# Nanobody variants against a Ner winged helix-turn-helix protein

The target is the Ner winged helix-turn-helix DNA-binding domain-containing protein from Hyphomicrobiales.

Target sequence: MHRARIADKAAKLRLDEINRIKARLNVAGLTLLAIDREYGLPRGTAGNTLQQANLAGERAIAAALKTRPHLLWRSRYHPDGQRRAPQPPENYQRPPNMEKRRLESSGTREAA

Starting nanobody, numbered sequentially along the chain: EVQLVESGGRLVRTGGSLRLSCAASGFTSSLKQMGWFRQAPGKEREVVAAINLIIDVPWHADSVKGRFTISRDNAKNTVYLQMNSLKPEDTAVYYCAAQTTWRGEEFSPDYWGQGTQVTVSS

Predicted structure:
């Protein structure tokens, strides 16, 4: 089995999760900072949770979207709802995505 | 209105274990966090552990990490504090506390129990 293929597949899964969750938050009119406030989390916790495994943020985002964490993060949860323990090490790092990083930089180039 | 009743405090030897319970009653649908404070004679009351009831996430003070574990029983609106490897400096009155309104990221209780005495002897 080729390690590069497994890593690419895992990264694509995580990037798809991020995009799907962002879209659902946008449709629901929710911001990540509002989720931090509503669920009593440190500022930035929900936003960091899109990029890296974080139990508190996962539960808060899922609750805000009126769903379960395993339905949002196949990379972090088994299909039966049990959270992976231990998490794969890559789940504690931002997934590789140079195109996404470029798009986010373009979106933040407005005046400051 | 929320009422909190602690139980389980007693005398134990150094290295021993003890489990505290706190039952919440009244208007419990408003609860956001529950937890434990302690106060030793002549000291300020200090937070020991808390659990975010909305997302079921525990937190422990550094002084008790690895020795104390907060947990809950959703069906009974009850929280527990399992205290292991007890030391004489853990001697204090332990208070159950509850919070119904977020005030930033800190545990800032609105309601308090009567307290239960924990004494750890040498």
């Amino acid at each position: 089995m080729h390690r590069a293929r497994i890593a690419d597949k895992a990264a694509k899964l995580r990037l798809d999760e991020i995009n799907r969750i962002k879209a659902r938050l946008n449709v629901a009119g929710l911001t990540l900072l509002a989720i931090d406030r509503e669920y009593g989390l440190p500022r930035g916790t929900a936003g960091n949770t899109l990029q890296q495994a974080n139990l508190a943020g996962e539960r808060a985002i899922a609750a805000a979207l009126k769903t379960r964490p395993h339905l949002l993060w196949r990379s972090r949860y088994h299909p039966d709802g049990q959270r992976r323990a231990p998490q794969p090490p890559e789940n504690y790092q931002r997934p590789p995505n140079m195109e996404k990083r470029r798009l986010e930089s373009s979106g933040t180039r407005e005046a400051a | 209105e929320v009422q909190l009743v602690e139980s389980g405090g007693r005398l134990v030897r150094t290295g021993g274990s003890l489990r505290l319970s706190c039952a919440a009653s009244g208007f419990t649908s408003s609860l956001k966090q529950m937890g434990w404070f302690r106060q030793a004679p002549g000291k300020e009351r200090e937070v020991v552990a808390a659990i975010n009831l909305i997302i079921d996430v525990p937190w422990h003070a550094d002084s008790v990490k690895g020795r104390f574990t907060i947990s809950r029983d959703n069906a009974k609106n009850t929280v527990y504090l399992q205290m292991n490897s007890l030391k004489p400096e853990d001697t204090a009155v332990y208070y159950c506390a509850a919070q119904t309104t977020w005030r930033g990221e800190e545990f800032s209780p609105d309601y308090w129990g009567q307290g239960t005495q924990v004494t750890v002897s040498s």

All structures and binding outcomes here are computed, not measured.

## CDR2 and CDR3 around target Tyr39

Round 1 changes the binder's Ile54 to Phe and Asp56 to Glu, and the result is predicted to bind far worse than the start. Originally, Ile54 rests against target Tyr39, and the Asp56 backbone hydrogen-bonds to target Arg59. The variant cannot be placed reliably, so its contacts are unknown.

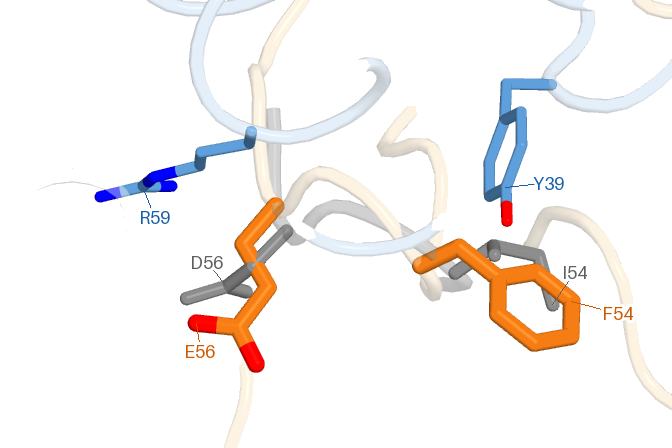
Ile54 to Phe and Asp56 to Glu overlaid on the earlier pose, with old side chains gray, new ones orange, and target Tyr39 and Arg59 blue. These views use one predicted model apiece and draw its polar contacts as dashes; the discussion ignores those that don't recur across predictions.

In round 2, the binder with Ile54 to Asn and Trp102 to Tyr is also predicted to bind far worse. Trp102, in CDR3, lies against target Tyr39 and Gly40 and hydrogen-bonds to the target's Glu38 backbone. No dependable pose emerges, but both changes plausibly reduce the nonpolar surface meeting target Tyr39.

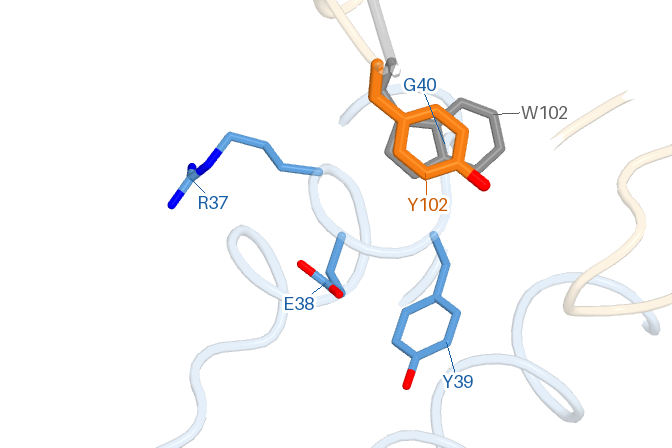
Trp102 to Tyr overlaid on the earlier pose, beside target Arg37 through Gly40.

Round 3 pairs Ile55 to Glu with Val57 to Tyr, giving a binder predicted to bind far worse. Its Ile55 normally nestles among target Tyr39, Ala56, Arg59 and Ala60, while its Val57 touches target Ala56. The new arrangement is uncertain, though burying a charge or crowding that alanine could be costly.

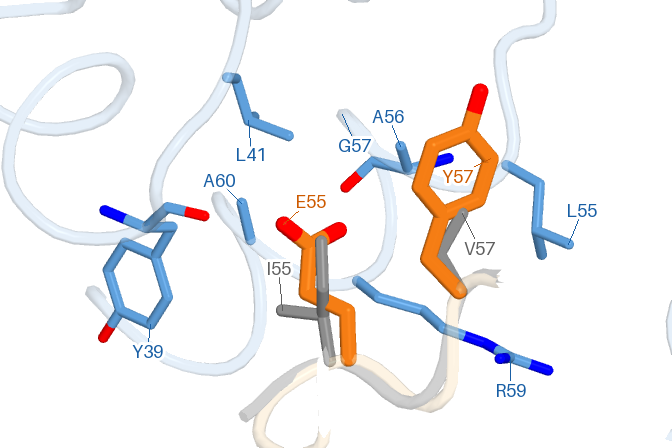
Ile55 to Glu and Val57 to Tyr overlaid on the earlier pose, near target Tyr39, Ala56, Arg59 and Ala60.

With Val57 to Trp and Trp102 to Thr, the round 4 binder is predicted to bind far worse and has no trustworthy pose. Either the extra bulk beside target Ala56 or the loss of an aromatic ring beside target Tyr39 and Gly40 might be responsible.

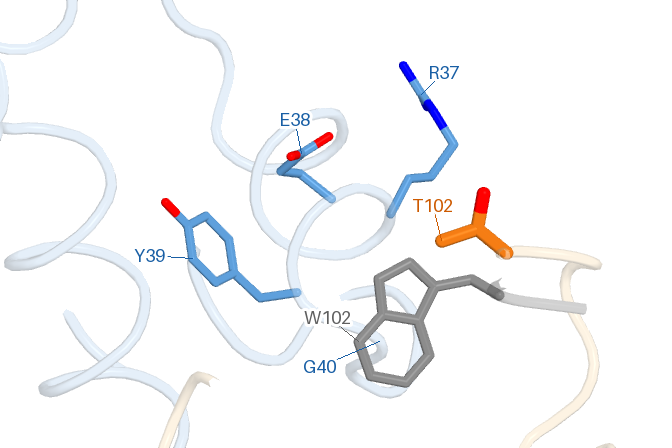
Trp102 to Thr overlaid on the earlier pose, beside target Arg37 through Gly40.

Round 5 changes the binder's Trp102 to Phe and Glu105 to Pro. It is predicted to bind better and replaces the start as the best design so far. Phe102 gives up the hydrogen bond but lies against target Glu38, Tyr39 and Gly40, and Pro105 keeps the contact with target Pro42. A smaller ring may fit more comfortably, and shedding a charge beside the target's proline may help too.

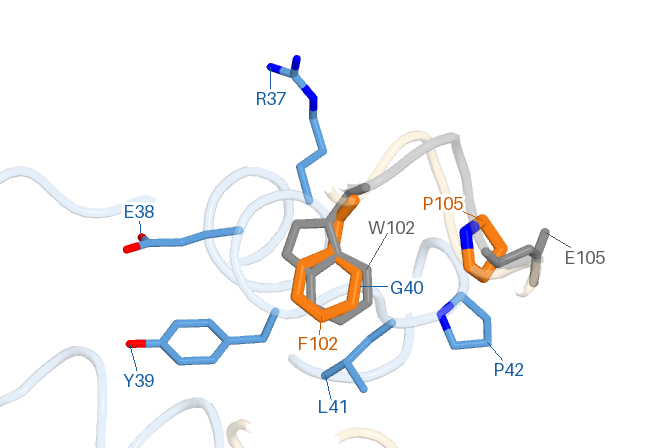
Trp102 to Phe and Glu105 to Pro along target Arg37 through Pro42.

## The target's Ala56 helix and Gly40 loop

Round 6 takes this binder's Ile55 to Met and Phe102 to Leu, and it is predicted to bind far worse. The variant has no clear placement. Flexible methionine may fit less well between target Tyr39 and the Ala56 helix, while leucine lacks the flat face that phenylalanine presents to target Gly40.

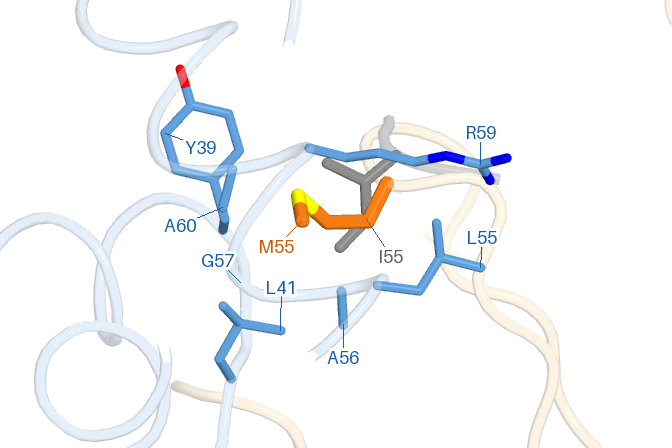
Ile55 to Met overlaid on the earlier pose, among target Tyr39, Ala56, Arg59 and Ala60.

In round 7, Val57 to Ile and Pro105 to Gly yield a binder predicted to bind better, and both changes carry forward. Valine touches only target Ala56, whereas isoleucine, one carbon larger, also reaches target Leu55 and Arg59. Gly105 merely grazes the target's Gly40 to Pro42 loop. Broader helix contact is an appealing explanation, but the two changes cannot be separated.

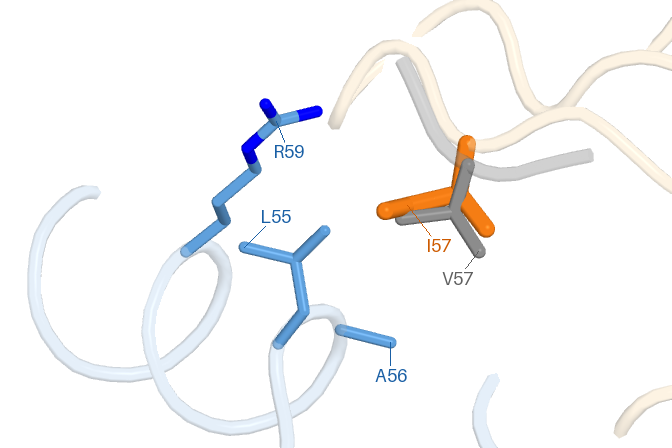
Val57 to Ile against target Leu55, Ala56 and Arg59.

The round 8 binder, with Ile54 to Leu and Phe102 to Gln, is predicted to bind far worse than the best design so far. Leu54 still meets target Tyr39, but Gln102 loses target Glu38 and Tyr39 and retains only Gly40. That points toward the missing ring, without clearing the leucine.

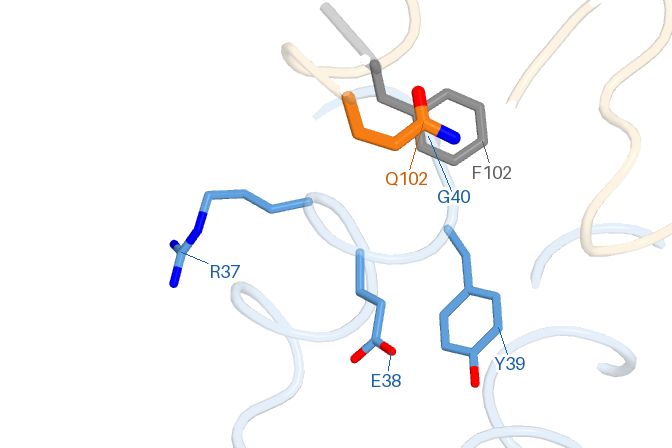
Phe102 to Gln beside target Arg37 through Gly40.

Round 9 makes one change, binder Phe102 to Trp, and the design is predicted to bind worse. Tryptophan touches the same three target residues and regains the hydrogen bond to the target's Glu38 backbone. The contacts don't explain the loss, and they show that an extra hydrogen bond need not improve a design.

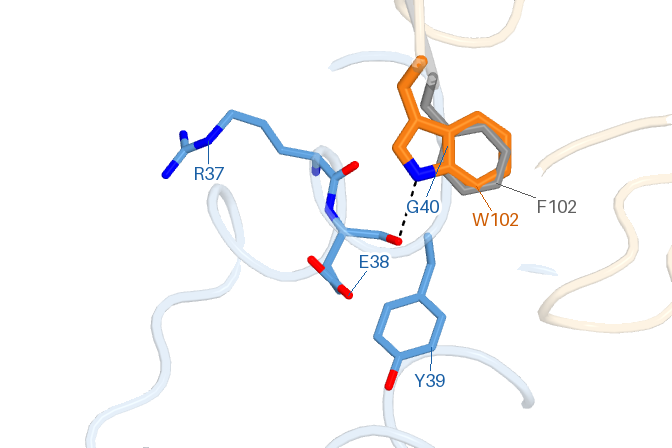
Phe102 to Trp beside target Arg37 through Gly40.

Changing Asp56 to Glu and Ile57 to Trp in round 10 leaves the binder predicted to bind far worse. Glu56 keeps the hydrogen bond to target Arg59, which needs only the binder's backbone. Trp57 touches target Leu55 and Ala56 but loses Arg59, so its broad ring may follow the helix less closely than isoleucine does.

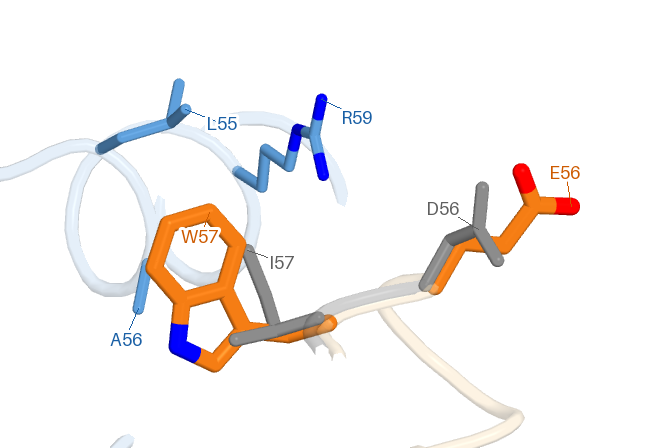
Ile57 to Trp and Asp56 to Glu near target Leu55, Ala56 and Arg59.

Round 11 changes both Ile54 and Asp56 of the binder to Tyr, and this variant is predicted to bind far worse. Without a reliable pose, the fate of their contacts with target Tyr39 and Arg59 is unknown. Two large rings flanking binder Ile55 might keep it from seating.

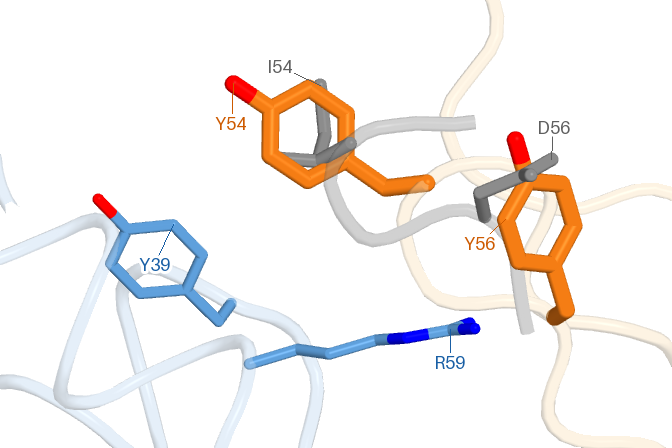
Ile54 to Tyr and Asp56 to Tyr near target Tyr39 and Arg59.

In round 12, the binder with Gly105 to Ala is predicted to bind about as well as before, so glycine stays. The added methyl turns a glancing approach to the loop into direct contact with target Pro42, apparently for little net benefit.

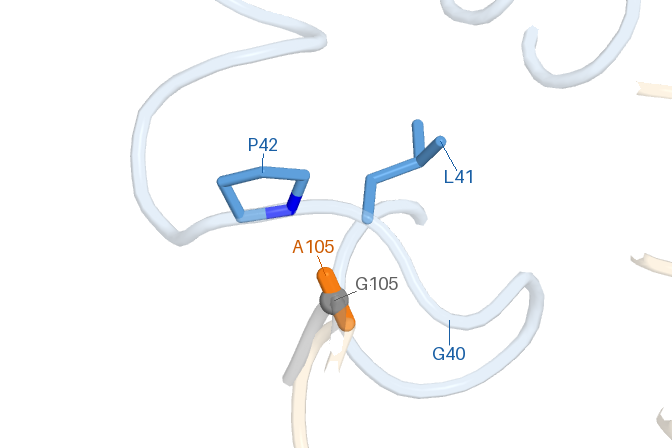
Gly105 to Ala beside target Gly40, Leu41 and Pro42.

Round 13 changes only binder Ile55 to Met, and the result is predicted to bind far worse. Isoleucine bridges target Tyr39 and the Ala56 helix, with its backbone hydrogen-bonded to target Arg59. Methionine alone is enough to leave the pose uncertain, which suggests that branched shape matters here as well as hydrophobicity.

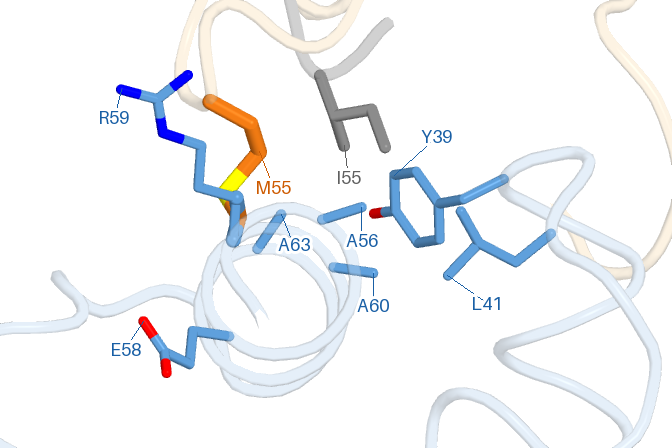
Ile55 to Met among target Tyr39, Ala56, Arg59 and Ala60.

## Along the target backbone from Glu38 to Pro42

Round 14 combines Asn52 to Gly with Gly105 to Pro, and the binder is predicted to bind far worse, with no convincing placement. Glycine removes the Asn52 side chain that hydrogen-bonds to the target's Tyr39 backbone. Since Pro105 is tolerated in round 5, losing Asn52 is the likelier cause, though it is not tested alone.

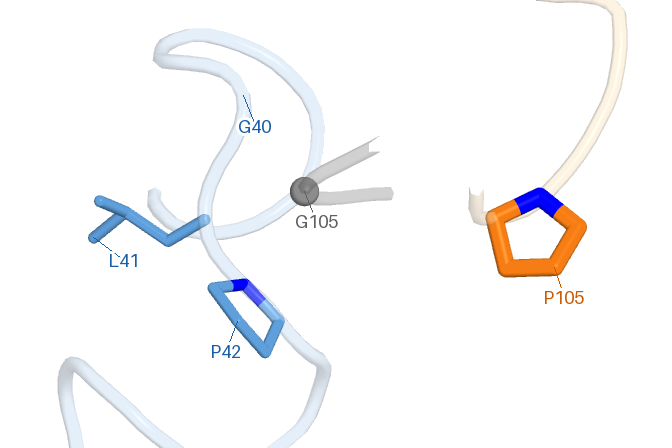
Gly105 to Pro overlaid on the earlier pose, beside target Gly40, Leu41 and Pro42.

Carrying Phe102 to His and Gly105 to Arg, the round 15 binder is predicted to bind far worse. Its contacts cannot be assigned reliably. A more polar ring may suit target Tyr39 and Gly40 poorly, and arginine may crowd the loop that glycine only brushes.

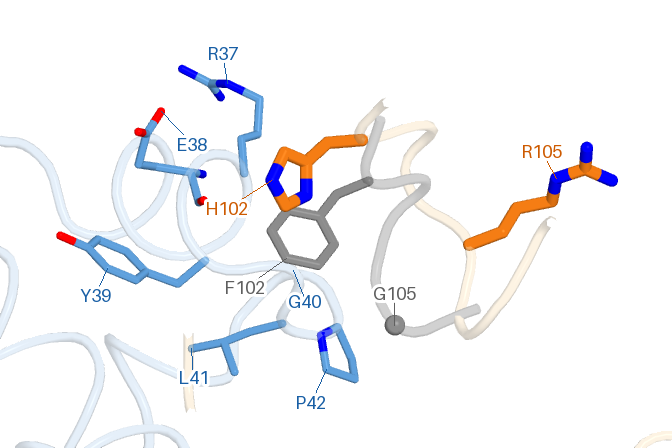
Phe102 to His and Gly105 to Arg overlaid on the earlier pose, along target Arg37 through Pro42.

Round 16 brings Asp56 to Thr and Gly105 to Val, and the binder is predicted to bind worse. Thr56 preserves the backbone hydrogen bond to target Arg59, and Val105 settles against target Leu41 and Pro42. These contacts offer no clear reason for the decline.

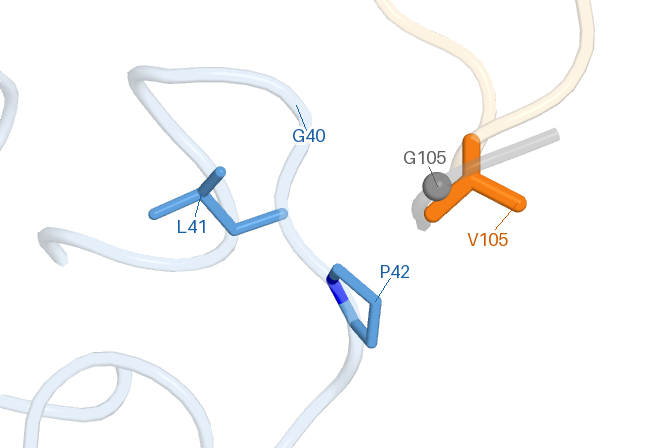
Gly105 to Val beside target Gly40, Leu41 and Pro42.

In round 17, binder Phe102 to Trp and Gly105 to Glu restore two starting residues, and the design is predicted to bind far worse. Trp102 makes the same contacts as in round 9, and Glu105 meets target Pro42. The drop exceeds that for tryptophan alone, suggesting that glutamate adds a cost.

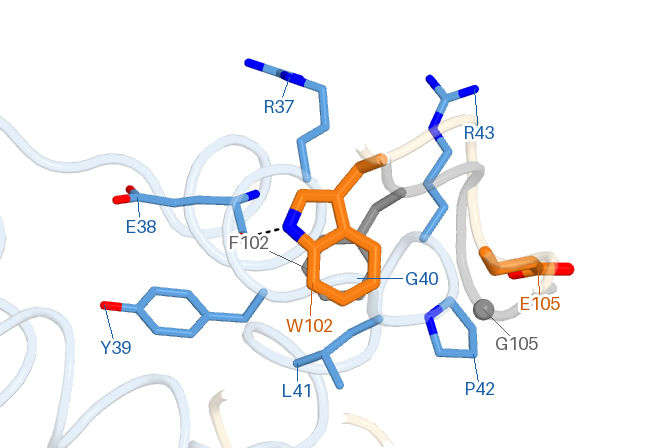
Phe102 to Trp and Gly105 to Glu along target Arg37 through Arg43.

Round 18 pairs Phe102 to Trp with Gly105 to Thr, and this binder too is predicted to bind far worse. Trp102 now hydrogen-bonds to the backbones of target Arg37 and Glu38, while Thr105 touches target Leu41 and Pro42. Threonine is neutral, so charge alone seems unlikely to explain the trouble at binder position 105.

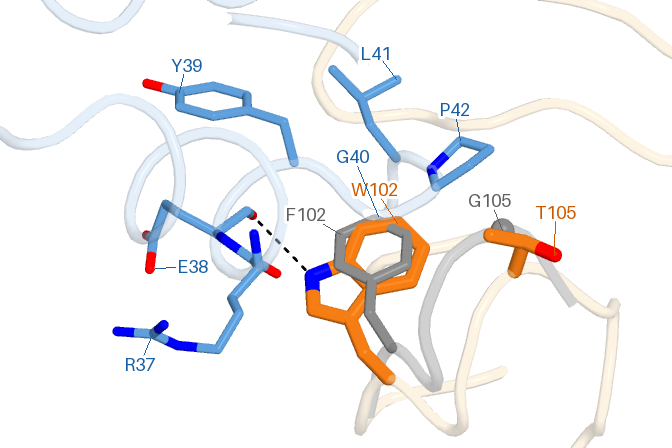
Phe102 to Trp and Gly105 to Thr along target Arg37 through Pro42.

Round 19 changes Gln33 to Arg in the binder's CDR1. The design is predicted to bind better, and the change is kept. Glutamine has no consistent target contact, whereas arginine hydrogen-bonds to the backbone of target Gly40. Its greater length probably brings a hydrogen-bond donor within reach of the loop.

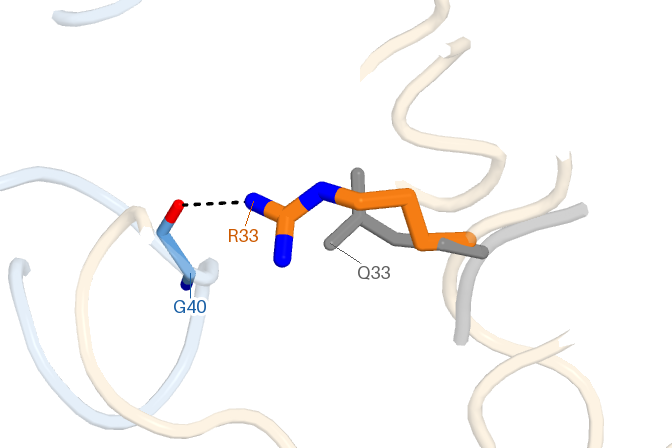
Gln33 to Arg beside target Gly40.

## The whole interface

The best design overall carries Gln33 to Arg, Val57 to Ile, Trp102 to Phe and Glu105 to Gly. It has a confidently modelled interface and is predicted to bind far better than the start.

Final sequence: EVQLVESGGRLVRTGGSLRLSCAASGFTSSLKRMGWFRQAPGKEREVVAAINLIIDIPWHADSVKGRFTISRDNAKNTVYLQMNSLKPEDTAVYYCAAQTTFRGGEFSPDYWGQGTQVTVSS

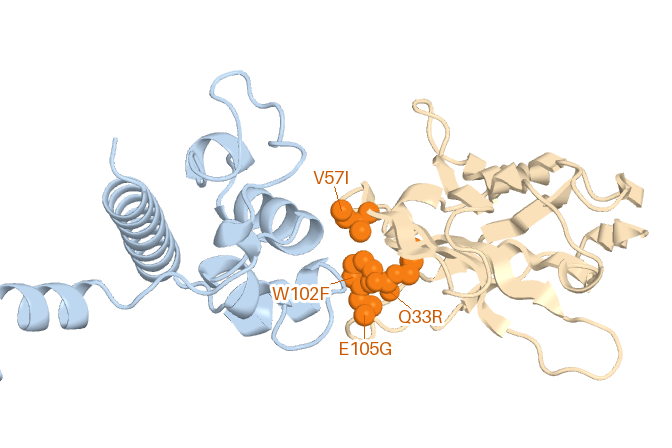
The final complex, with the target pale blue, the binder pale orange and side chains that differ from the start as orange spheres.

The predictions favor closely fitting hydrophobic side chains around target Tyr39 and the Ala56 helix. On the binder, that means isoleucine at 54, 55 and 57 and phenylalanine at 102, with the most direct evidence for Ile55 and Phe102. They also favor polar side chains that reach the target's backbone: Arg33 to target Gly40 and, less certainly, Asn52 to target Tyr39. Binder Asp56 engages target Arg59 through its own backbone, and position 105 does well as a small glycine or alanine.

The predictions argue against methionine at binder position 55 and tryptophan at 102. From paired changes only, they also disfavor a charge at 55, large rings at 54, 56 or 57, polar or nonaromatic replacements at 102, and larger side chains at 105, even when these add contacts.